The target is a DUF2591 domain-containing protein from Variovorax: MKTSELGGQVLHDWIAKALGEAPGTAYSTSWPGFDHLIEREAIHVAPMPGKGGVWCAIVVGRPGGRLPEGRGPWQEGPNPRIAVGRAIVAARYGSEIQDS

The starting binder is a nanobody: EVQLVESGGGLVQPGGSLRLSCAASGFTLSSYTMSWVRQAPGKGLEWIGRITRGGTAYYNPSLKSLVTISRDNSKNTLYLQMNSLRAEDTATYYCAKAKYEDDSDESYGVFYDYWGQGTTVTVSS

Predicted starting complex, target first:
């Protein structure tokens, strides 16, 4: 399945896997430590200029960070949490993910 | 009300230089990390650089030799100086305000909450 299409509980489970966290957090609606994670993993996140209701994000990466640099296009989402969540999954697992 | 107004764009020859301005209102510019970001036609966002609350500037390594970010706190204005412009520098240039007053020198992530309308730079021979 395409990372750019992840949402809901499926997205939450992939985010938890990518971060090494136990499942159960509904990241797309509430993400404890979201702002700290953005700094820690060198994530850029922004509203899309000129495109209302769309957010974009990418993992830039840093020395000592836990996530690799995102190589694909900036990920998009209807809110910053979904955009960042997709960016994290894309950085770790790519634009296509396997169901195992 | 927070507002950011970019200006100074226009048509410029390859090899030329241009200084863009970003006039801020509704907040004290020097209390926040401020960034310049650009978007070429049909392309994704590209971060140019930022200036921290303390006045230290950090740049995209691919652009570092071509750009300088500065500010004038008495005018509440951010600047982007660009030199040796090339056709690939054609883009809409935005200034952006970081959401938080986090002035760490090790700040690598950026969450933007406000953009200007953008100013368009066209580099054409």
């Amino acid at each position: 399945m395409k990372t750019s299409e992840l949402g809901g509980q499926v997205l939450h489970d992939w985010i938890a896997k990518a971060l090494g966290e136990a499942p159960g957090t509904a990241y797309s609606t509430s993400w404890p430590g979201f702002d700290h994670l953005i700094e820690r993993e060198a994530i850029h996140v922004a509203p899309m200029p000129g495109k209302g209701g769309v957010w974009c994000a990418i993992v830039v990466g840093r020395p000592g960070g836990r996530l690799p640099e995102g190589r694909g296009p900036w990920q998009e989402g209807p809110n910053p949490r979904i955009a960042v969540g997709r960016a994290i999954v894309a950085a770790r697992y790519g634009s296509e993910i396997q169901d195992s | 009300e927070v507002q950011l107004v970019e200006s100074g764009g226009g048509l410029v020859q390859p090899g030329g230089s241009l200084r863009l301005s970003c006039a801020a209102s509704g907040f004290t510019l020097s209390s926040y990390t401020m960034s310049w970001v650009r978007q070429a036609p049909g392309k994704g966002l590209e971060w140019i650089g930022r200036i921290t609350r303390g006045g230290t500037a950090y740049y995209n390594p691919s652009l570092k030799s071509l750009v300088t970010i500065s500010r004038d706190n008495s005018k509440n204005t951010l600047y982007l100086q660009m030199n040796s412009l090339r056709a690939e520098d054609t883009a809409t240039y935005y200034c952006a305000k970081a959401k938080y007053e986090d002035d760490s020198d090790e700040s690598y992530g950026v969450f933007y909450d406000y953009w200007g309308q953008g100013t368009t730079v066209t580099v054409s021979s």

The site centres on a target strand, Ile43 to Pro47, and a nearby helix carrying Glu39. The binder's CDR3 loop pairs with that strand through the backbones of Val110 and Tyr112, while its Ser107, Tyr108 and Gly109 hydrogen-bond to target Glu39. Binder framework residues Leu45, Trp47, Tyr94 and Trp115 add packing.

Numbering is sequential along each chain, not an antibody scheme, and residues belong to the binder unless marked as the target's. All structures and binding outcomes here are computed, not measured. Each variant is built from and compared with the incumbent, the best design so far.

Is the variant with proline in place of Gly109 better, worse or the same as the starting design?

Prediction: Far worse. The glycine backbone hydrogen-bonds to target Glu39, whereas the variant has no reliable placement. Proline lacks an amide hydrogen and restricts the backbone, either of which could explain the loss.

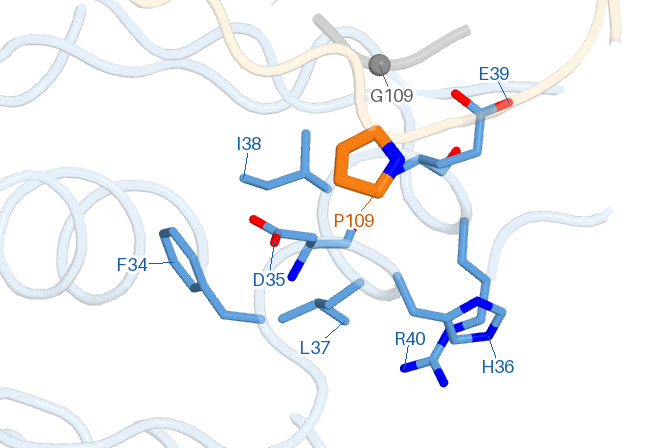
Proline (orange) in place of Gly109 (gray), overlaid on the earlier pose, with target residues Phe34 to Arg40 in blue. These views use one predicted model apiece and draw its polar contacts as dashes; only those that persist from model to model count as bonds in the text.

So if we introduce proline in place of Tyr112, does binding go down?

Prediction: Yes, it drops sharply. Tyr112 pairs its backbone with target Val45 and rests against target Ala46. With proline, no convincing complex emerges, plausibly because both the strand pairing and the tyrosine side chain are compromised.

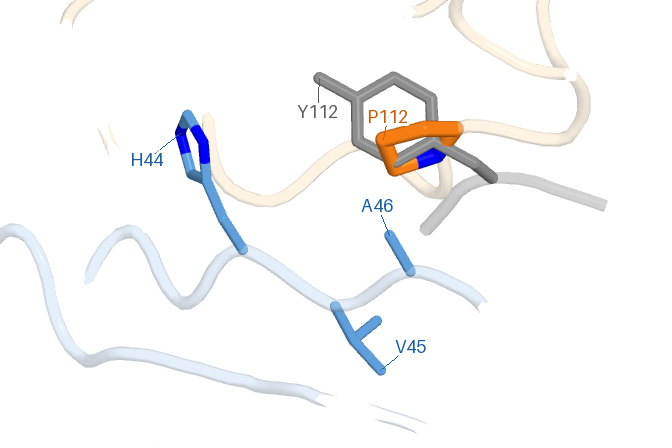
Proline in place of Tyr112, beside target His44, Val45 and Ala46.

Does putting aspartate in place of Tyr100, serine in place of both Asp103 and Gly109, and proline in place of Phe111 undermine the incumbent?

Prediction: Yes, severely. Positions 100 and 103 have no lasting contact to lose, but Gly109 bonds to the target helix and Phe111 lies against target Val45, Trp55 and Pro80. The variant cannot be placed with confidence, and no single substitution can be blamed.

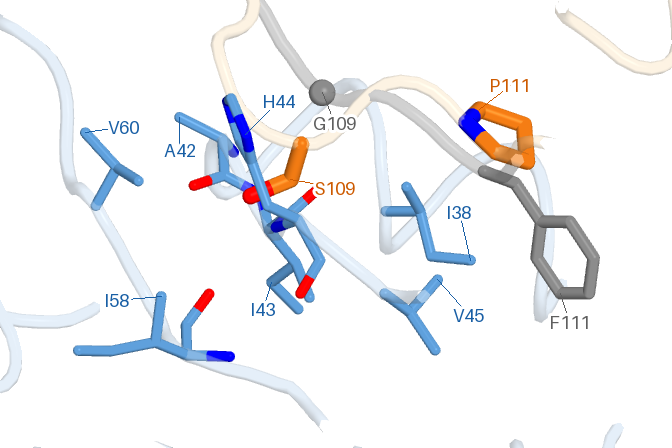
Proline in place of Phe111 and serine in place of Gly109, overlaid on the earlier pose near target Ile38 and Ala42 to Val45.

What should we expect from histidine in place of Tyr100, glutamine in place of Ser107, lysine in place of Gly109 and isoleucine in place of Val110?

Prediction: Likely impaired binding. The substitutions reach residues that bond to target Glu39, Ile43 and Val45, and the resulting pose is uncertain. Crowding where the glycine sits is one possible cause.

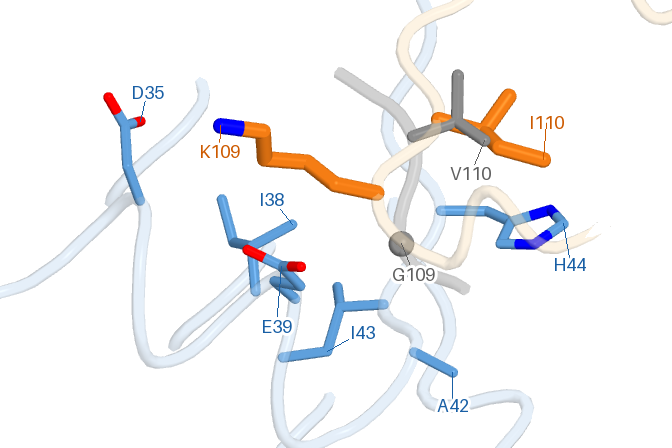
Lysine in place of Gly109 and isoleucine in place of Val110, near target Glu39, Ile43 and His44.

Is isoleucine in place of Phe111 better, worse or the same for binding?

Prediction: Better. The side chain keeps target Val45 and trades target Trp55 and Pro80 for Ile38 on the helix. A compact, branched hydrocarbon may fit between these aliphatic residues more comfortably than a ring. This variant becomes the incumbent.

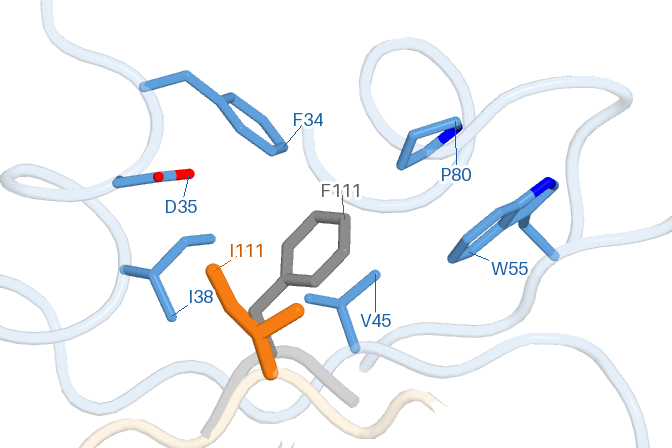
Isoleucine in place of Phe111, among target Ile38, Val45, Trp55 and Pro80.

If we introduce glycine in place of Ser107, does binding go down?

Prediction: No, it holds about steady. The hydrogen bonds from Ser107 and the Tyr108 backbone to target Glu39 disappear, but the glycine backbone bonds to target His44, perhaps compensating. The incumbent keeps its serine.

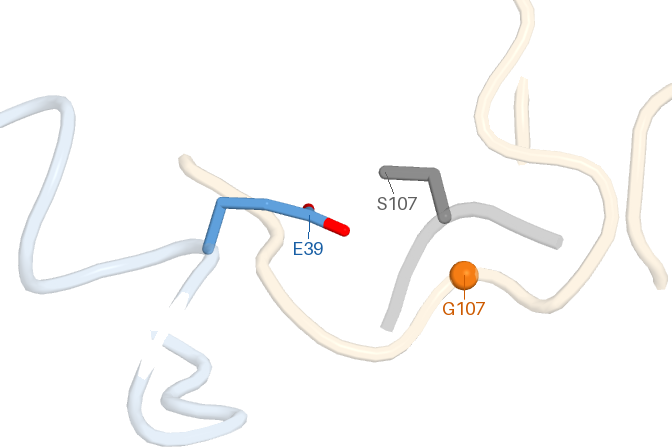
Glycine in place of Ser107, beside target Glu39.

Does leucine in place of Val110 undermine what the incumbent does well?

Prediction: Yes, it weakens binding. Both residues pair with the backbone of target Ile43 and Val45 and lean on target His44, so the contacts do not explain the difference. Valine's greater preference for strands may contribute.

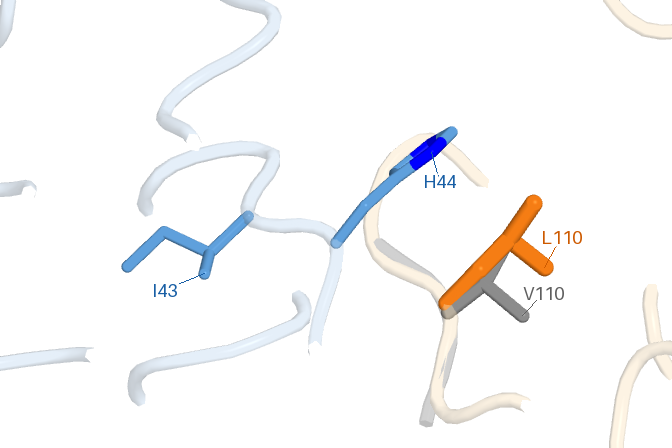
Leucine in place of Val110, beside target Ile43 and His44.

What is the expected outcome of phenylalanine in place of Tyr100, glutamine in place of Gly109, and isoleucine in place of both Ser107 and Tyr112?

Prediction: Likely much impaired. In the incumbent, Tyr112 both hydrogen-bonds to and presses against target His44. Isoleucine can supply neither that side-chain bond nor serine's bond to target Glu39, though without a dependable pose the cause stays open.

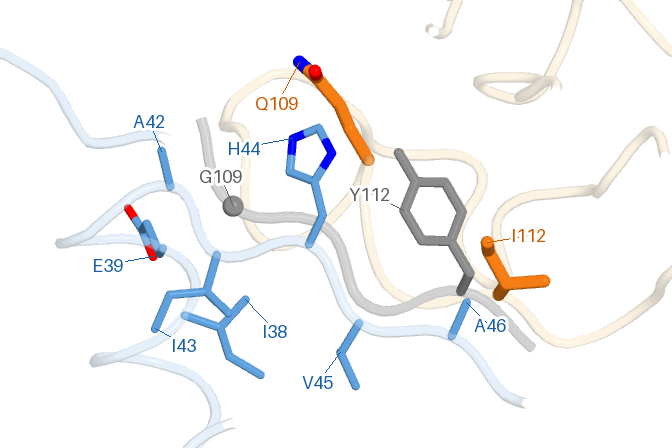
Isoleucine in place of Tyr112 and glutamine in place of Gly109, near target Glu39, His44 and Ala46.

Is proline in place of Asp103 better, worse or the same as the incumbent?

Prediction: Better. Neither residue makes a lasting target contact, and Ser107 even loses its hydrogen bond to target Glu39, so the contacts offer no explanation. Proline may stiffen the loop in a useful shape. Pro103 joins Ile111 in the incumbent.

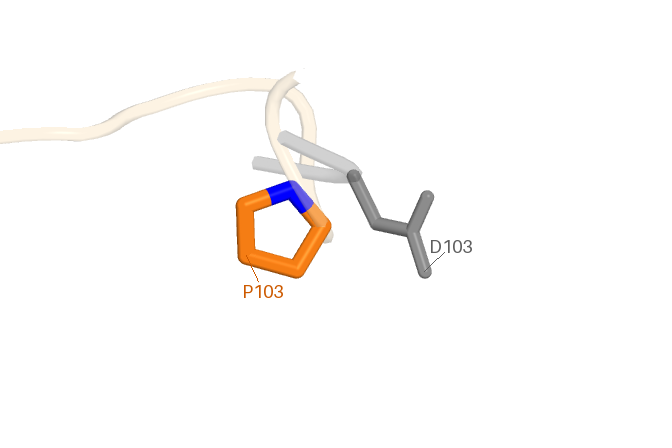
Proline in place of Asp103, with no target residue near enough to draw.

So if we put tyrosine in place of Ile111, does binding go down?

Prediction: Yes, it drops. Isoleucine in this incumbent rests on target Val45, while tyrosine also reaches target Ile38 and Trp55. Touching more need not mean fitting better: as with phenylalanine, a ring may sit awkwardly in this version of the loop.

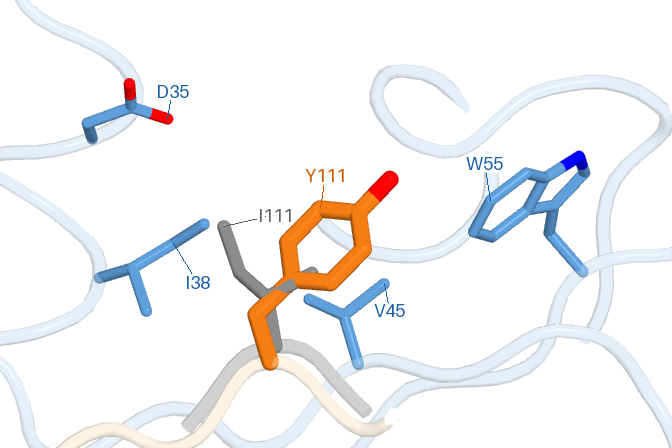
Tyrosine in place of Ile111, among target Asp35, Ile38, Val45 and Trp55.

Does glutamine in place of Tyr108 undermine the incumbent?

Prediction: Yes, it does. The backbone bonds to target Glu39 and His44 persist, as does packing against target Ala42 and Arg62. With the partners unchanged, we can only infer that a flat ring covers this patch better than a flexible amide.

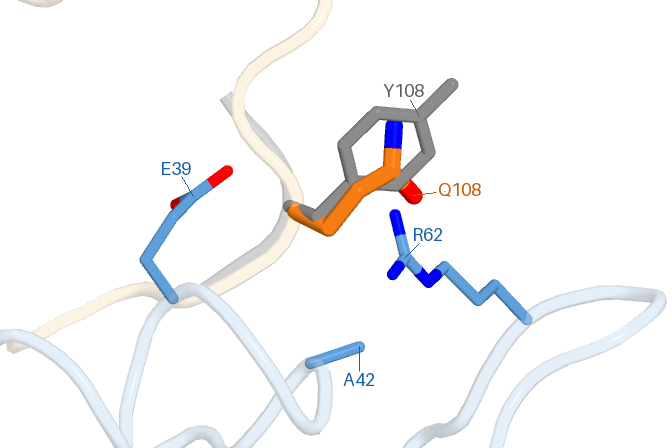
Glutamine in place of Tyr108, beside target Glu39, Ala42 and Arg62.

What should we expect from asparagine in place of Tyr108?

Prediction: Likely impaired binding. Asparagine keeps the backbone bonds and adds a hydrogen bond to target Glu39, while Asn60 gains contact with target Arg71. Yet the short side chain no longer reaches target Arg62, again suggesting that the ring's surface matters.

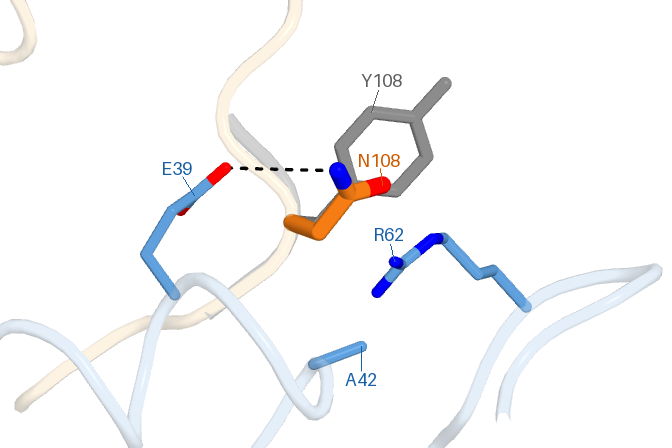
Asparagine in place of Tyr108, beside target Glu39, Ala42 and Arg62.

Is tyrosine in place of Ser107 better, worse or the same?

Prediction: Far worse. Serine now only grazes target Glu39, whereas tyrosine lies against it. Since glycine is tolerated here, bulk is a plausible problem, perhaps shielding the carboxylate from water.

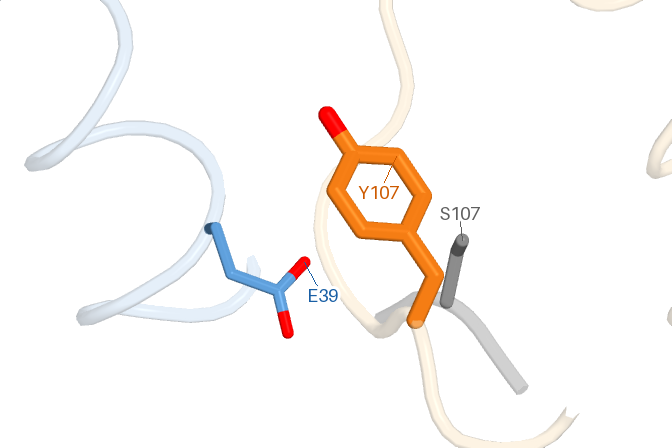
Tyrosine in place of Ser107, beside target Glu39.

If we introduce tryptophan in place of Val110, does binding go down?

Prediction: Yes, steeply. The strand pairing survives and Ile111 picks up target Ile38, but position 110 loses its packing against target His44. Taken with leucine, this suggests a position suited to a small, beta-branched side chain.

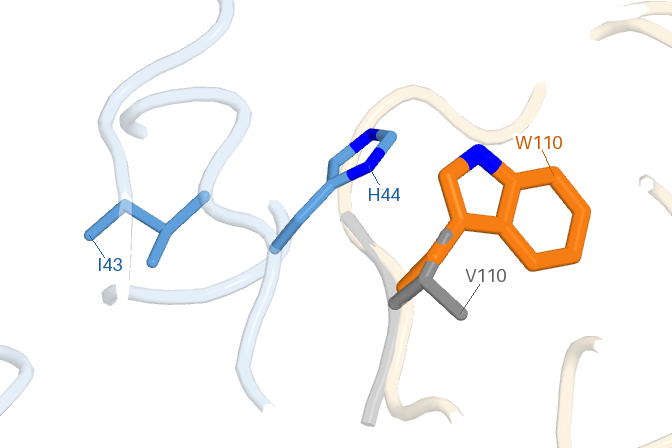
Tryptophan in place of Val110, beside target Ile43 and His44.

Does glutamate in place of Tyr112 undermine the incumbent?

Prediction: Yes, badly. Backbone pairing with target Val45 remains, but the side-chain contacts with target His44 and Ala46 vanish, along with the Tyr108 backbone bond to that histidine. A flexible carboxylate seems a poor stand-in for the ring.

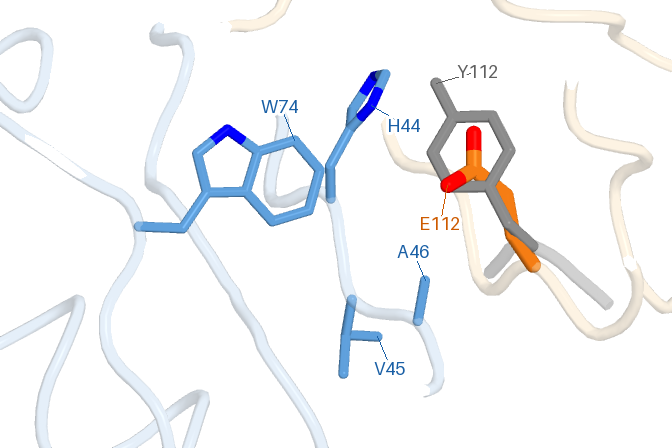
Glutamate in place of Tyr112, near target His44, Val45, Ala46 and Trp74.

What is the expected outcome of serine in place of Tyr112?

Prediction: Likely much impaired. Serine retains the backbone pairing and touches target Ala46, and Ile111 gains target Ile38. However, both the bond to and the packing against target His44 are lost, presumably because this hydroxyl has too short a reach.

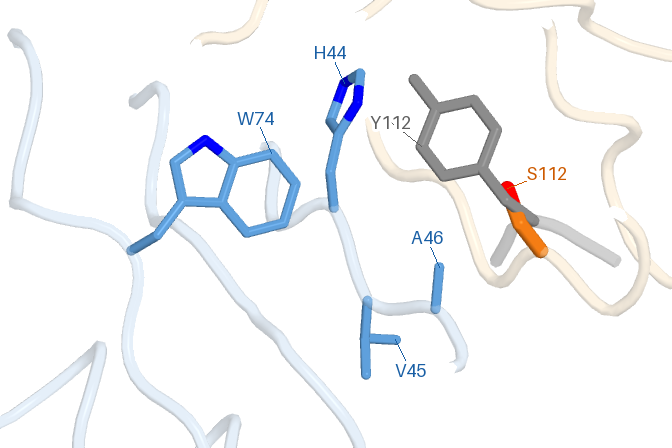
Serine in place of Tyr112, near target His44, Val45, Ala46 and Trp74.

Is tryptophan in place of Tyr112 better, worse or the same?

Prediction: Far worse. Tryptophan preserves the strand pairing and the packing against target His44 and Ala46, and Ile111 again meets target Ile38, but the hydrogen bond to the histidine is gone. The position appears to need tyrosine's particular combination of shape and hydroxyl.

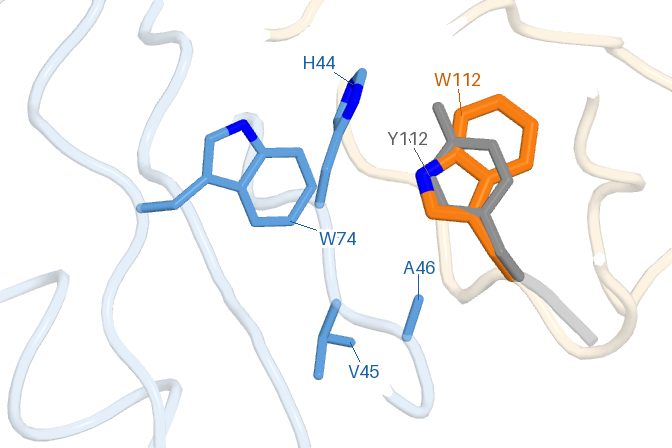
Tryptophan in place of Tyr112, near target His44, Val45, Ala46 and Trp74.

So if we combine glutamate in place of Arg50, isoleucine in place of Val110, leucine in place of Ile111 and arginine in place of Tyr112, does binding go down?

Prediction: Yes, it falls a long way. The binder shifts, and residue 110 abandons strand pairing for target Phe34, Trp55 and Pro80. Leu111 only brushes the target, Arg112 holds no stable contact, and Tyr108 loses its backbone bonds and its contact with target Ala42. Position 50, in CDR2, stays marginal. Lost strand alignment probably matters, though we cannot assign it to one substitution.

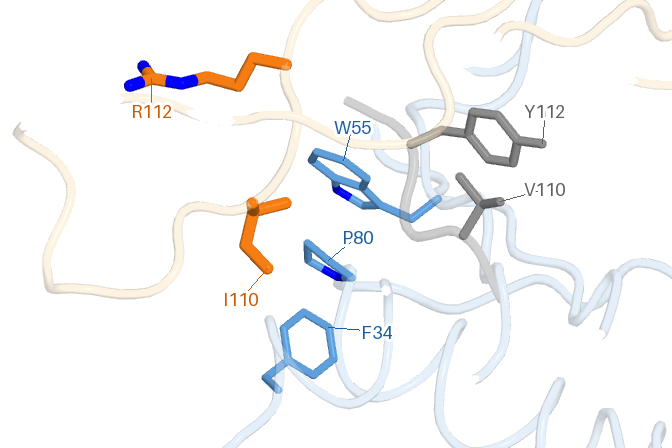
Isoleucine in place of Val110 and arginine in place of Tyr112, with the old binder overlaid on the new pose near target Phe34, Trp55 and Pro80.

Does combining alanine in place of Lys99, aspartate in place of Ser104, tryptophan in place of Tyr108 and tyrosine in place of Ile111 undermine the incumbent?

Prediction: No, it improves on it. Trp108 gives up the backbone bond to target His44, keeps the one to target Glu39, and extends its packing from target Ala42 and Arg62 to Pro63. Tyr111 keeps target Val45, adds target Ile38 and hydrogen-bonds to target Asp35. Target Trp74 gains a backbone bond with Leu45 and packing from Tyr112, while positions 99 and 104 still make no lasting contact.

Tyrosine at 111 is unfavorable alone, so its effect may depend on its neighbours, or the other substitutions may outweigh it. None earns separate credit, and all four are carried forward.

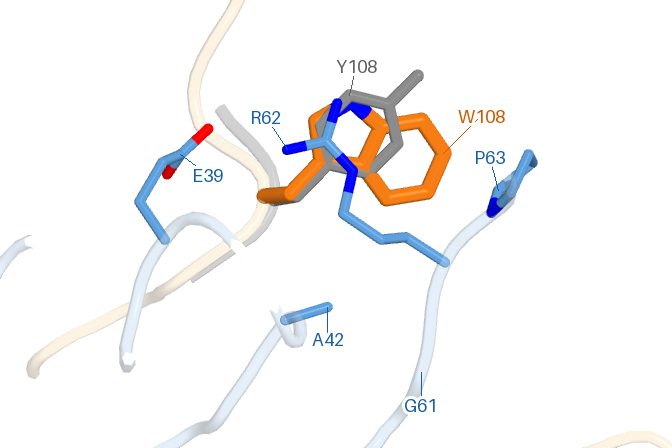
Tryptophan in place of Tyr108, near target Glu39, Ala42, Arg62 and Pro63.

This last variant is the best overall and is predicted to bind far better than the start. It carries Ala99, Pro103, Asp104, Trp108 and Tyr111: EVQLVESGGGLVQPGGSLRLSCAASGFTLSSYTMSWVRQAPGKGLEWIGRITRGGTAYYNPSLKSLVTISRDNSKNTLYLQMNSLRAEDTATYYCAKAAYEDPDDESWGVYYDYWGQGTTVTVSS

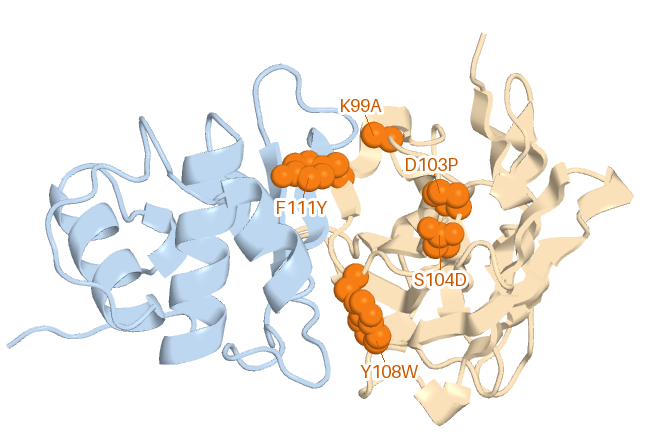
The final complex, with the target pale blue, the binder pale orange and side chains that differ from the start as orange spheres.

What, then, does this target want? The predictions favor a CDR3 that pairs with the target strand at Ile43 and Val45, with compact valine at 110 and tyrosine at 112 both meeting target His44. They favor a small residue at 107, glycine retained at 109 beside target Glu39, and an aromatic ring at 108 over target Ala42 and Arg62. Position 111 needs hydrophobic contact with target Val45: isoleucine is preferred as a lone substitution, and tyrosine succeeds only in combination. Proline helps at 103, away from the interface, while framework Leu45, Trp47 and Trp115 provide the surrounding packing.

The predictions argue against proline at 109, bulk at 107 or 110, amide side chains at 108, and every tested replacement for Tyr112.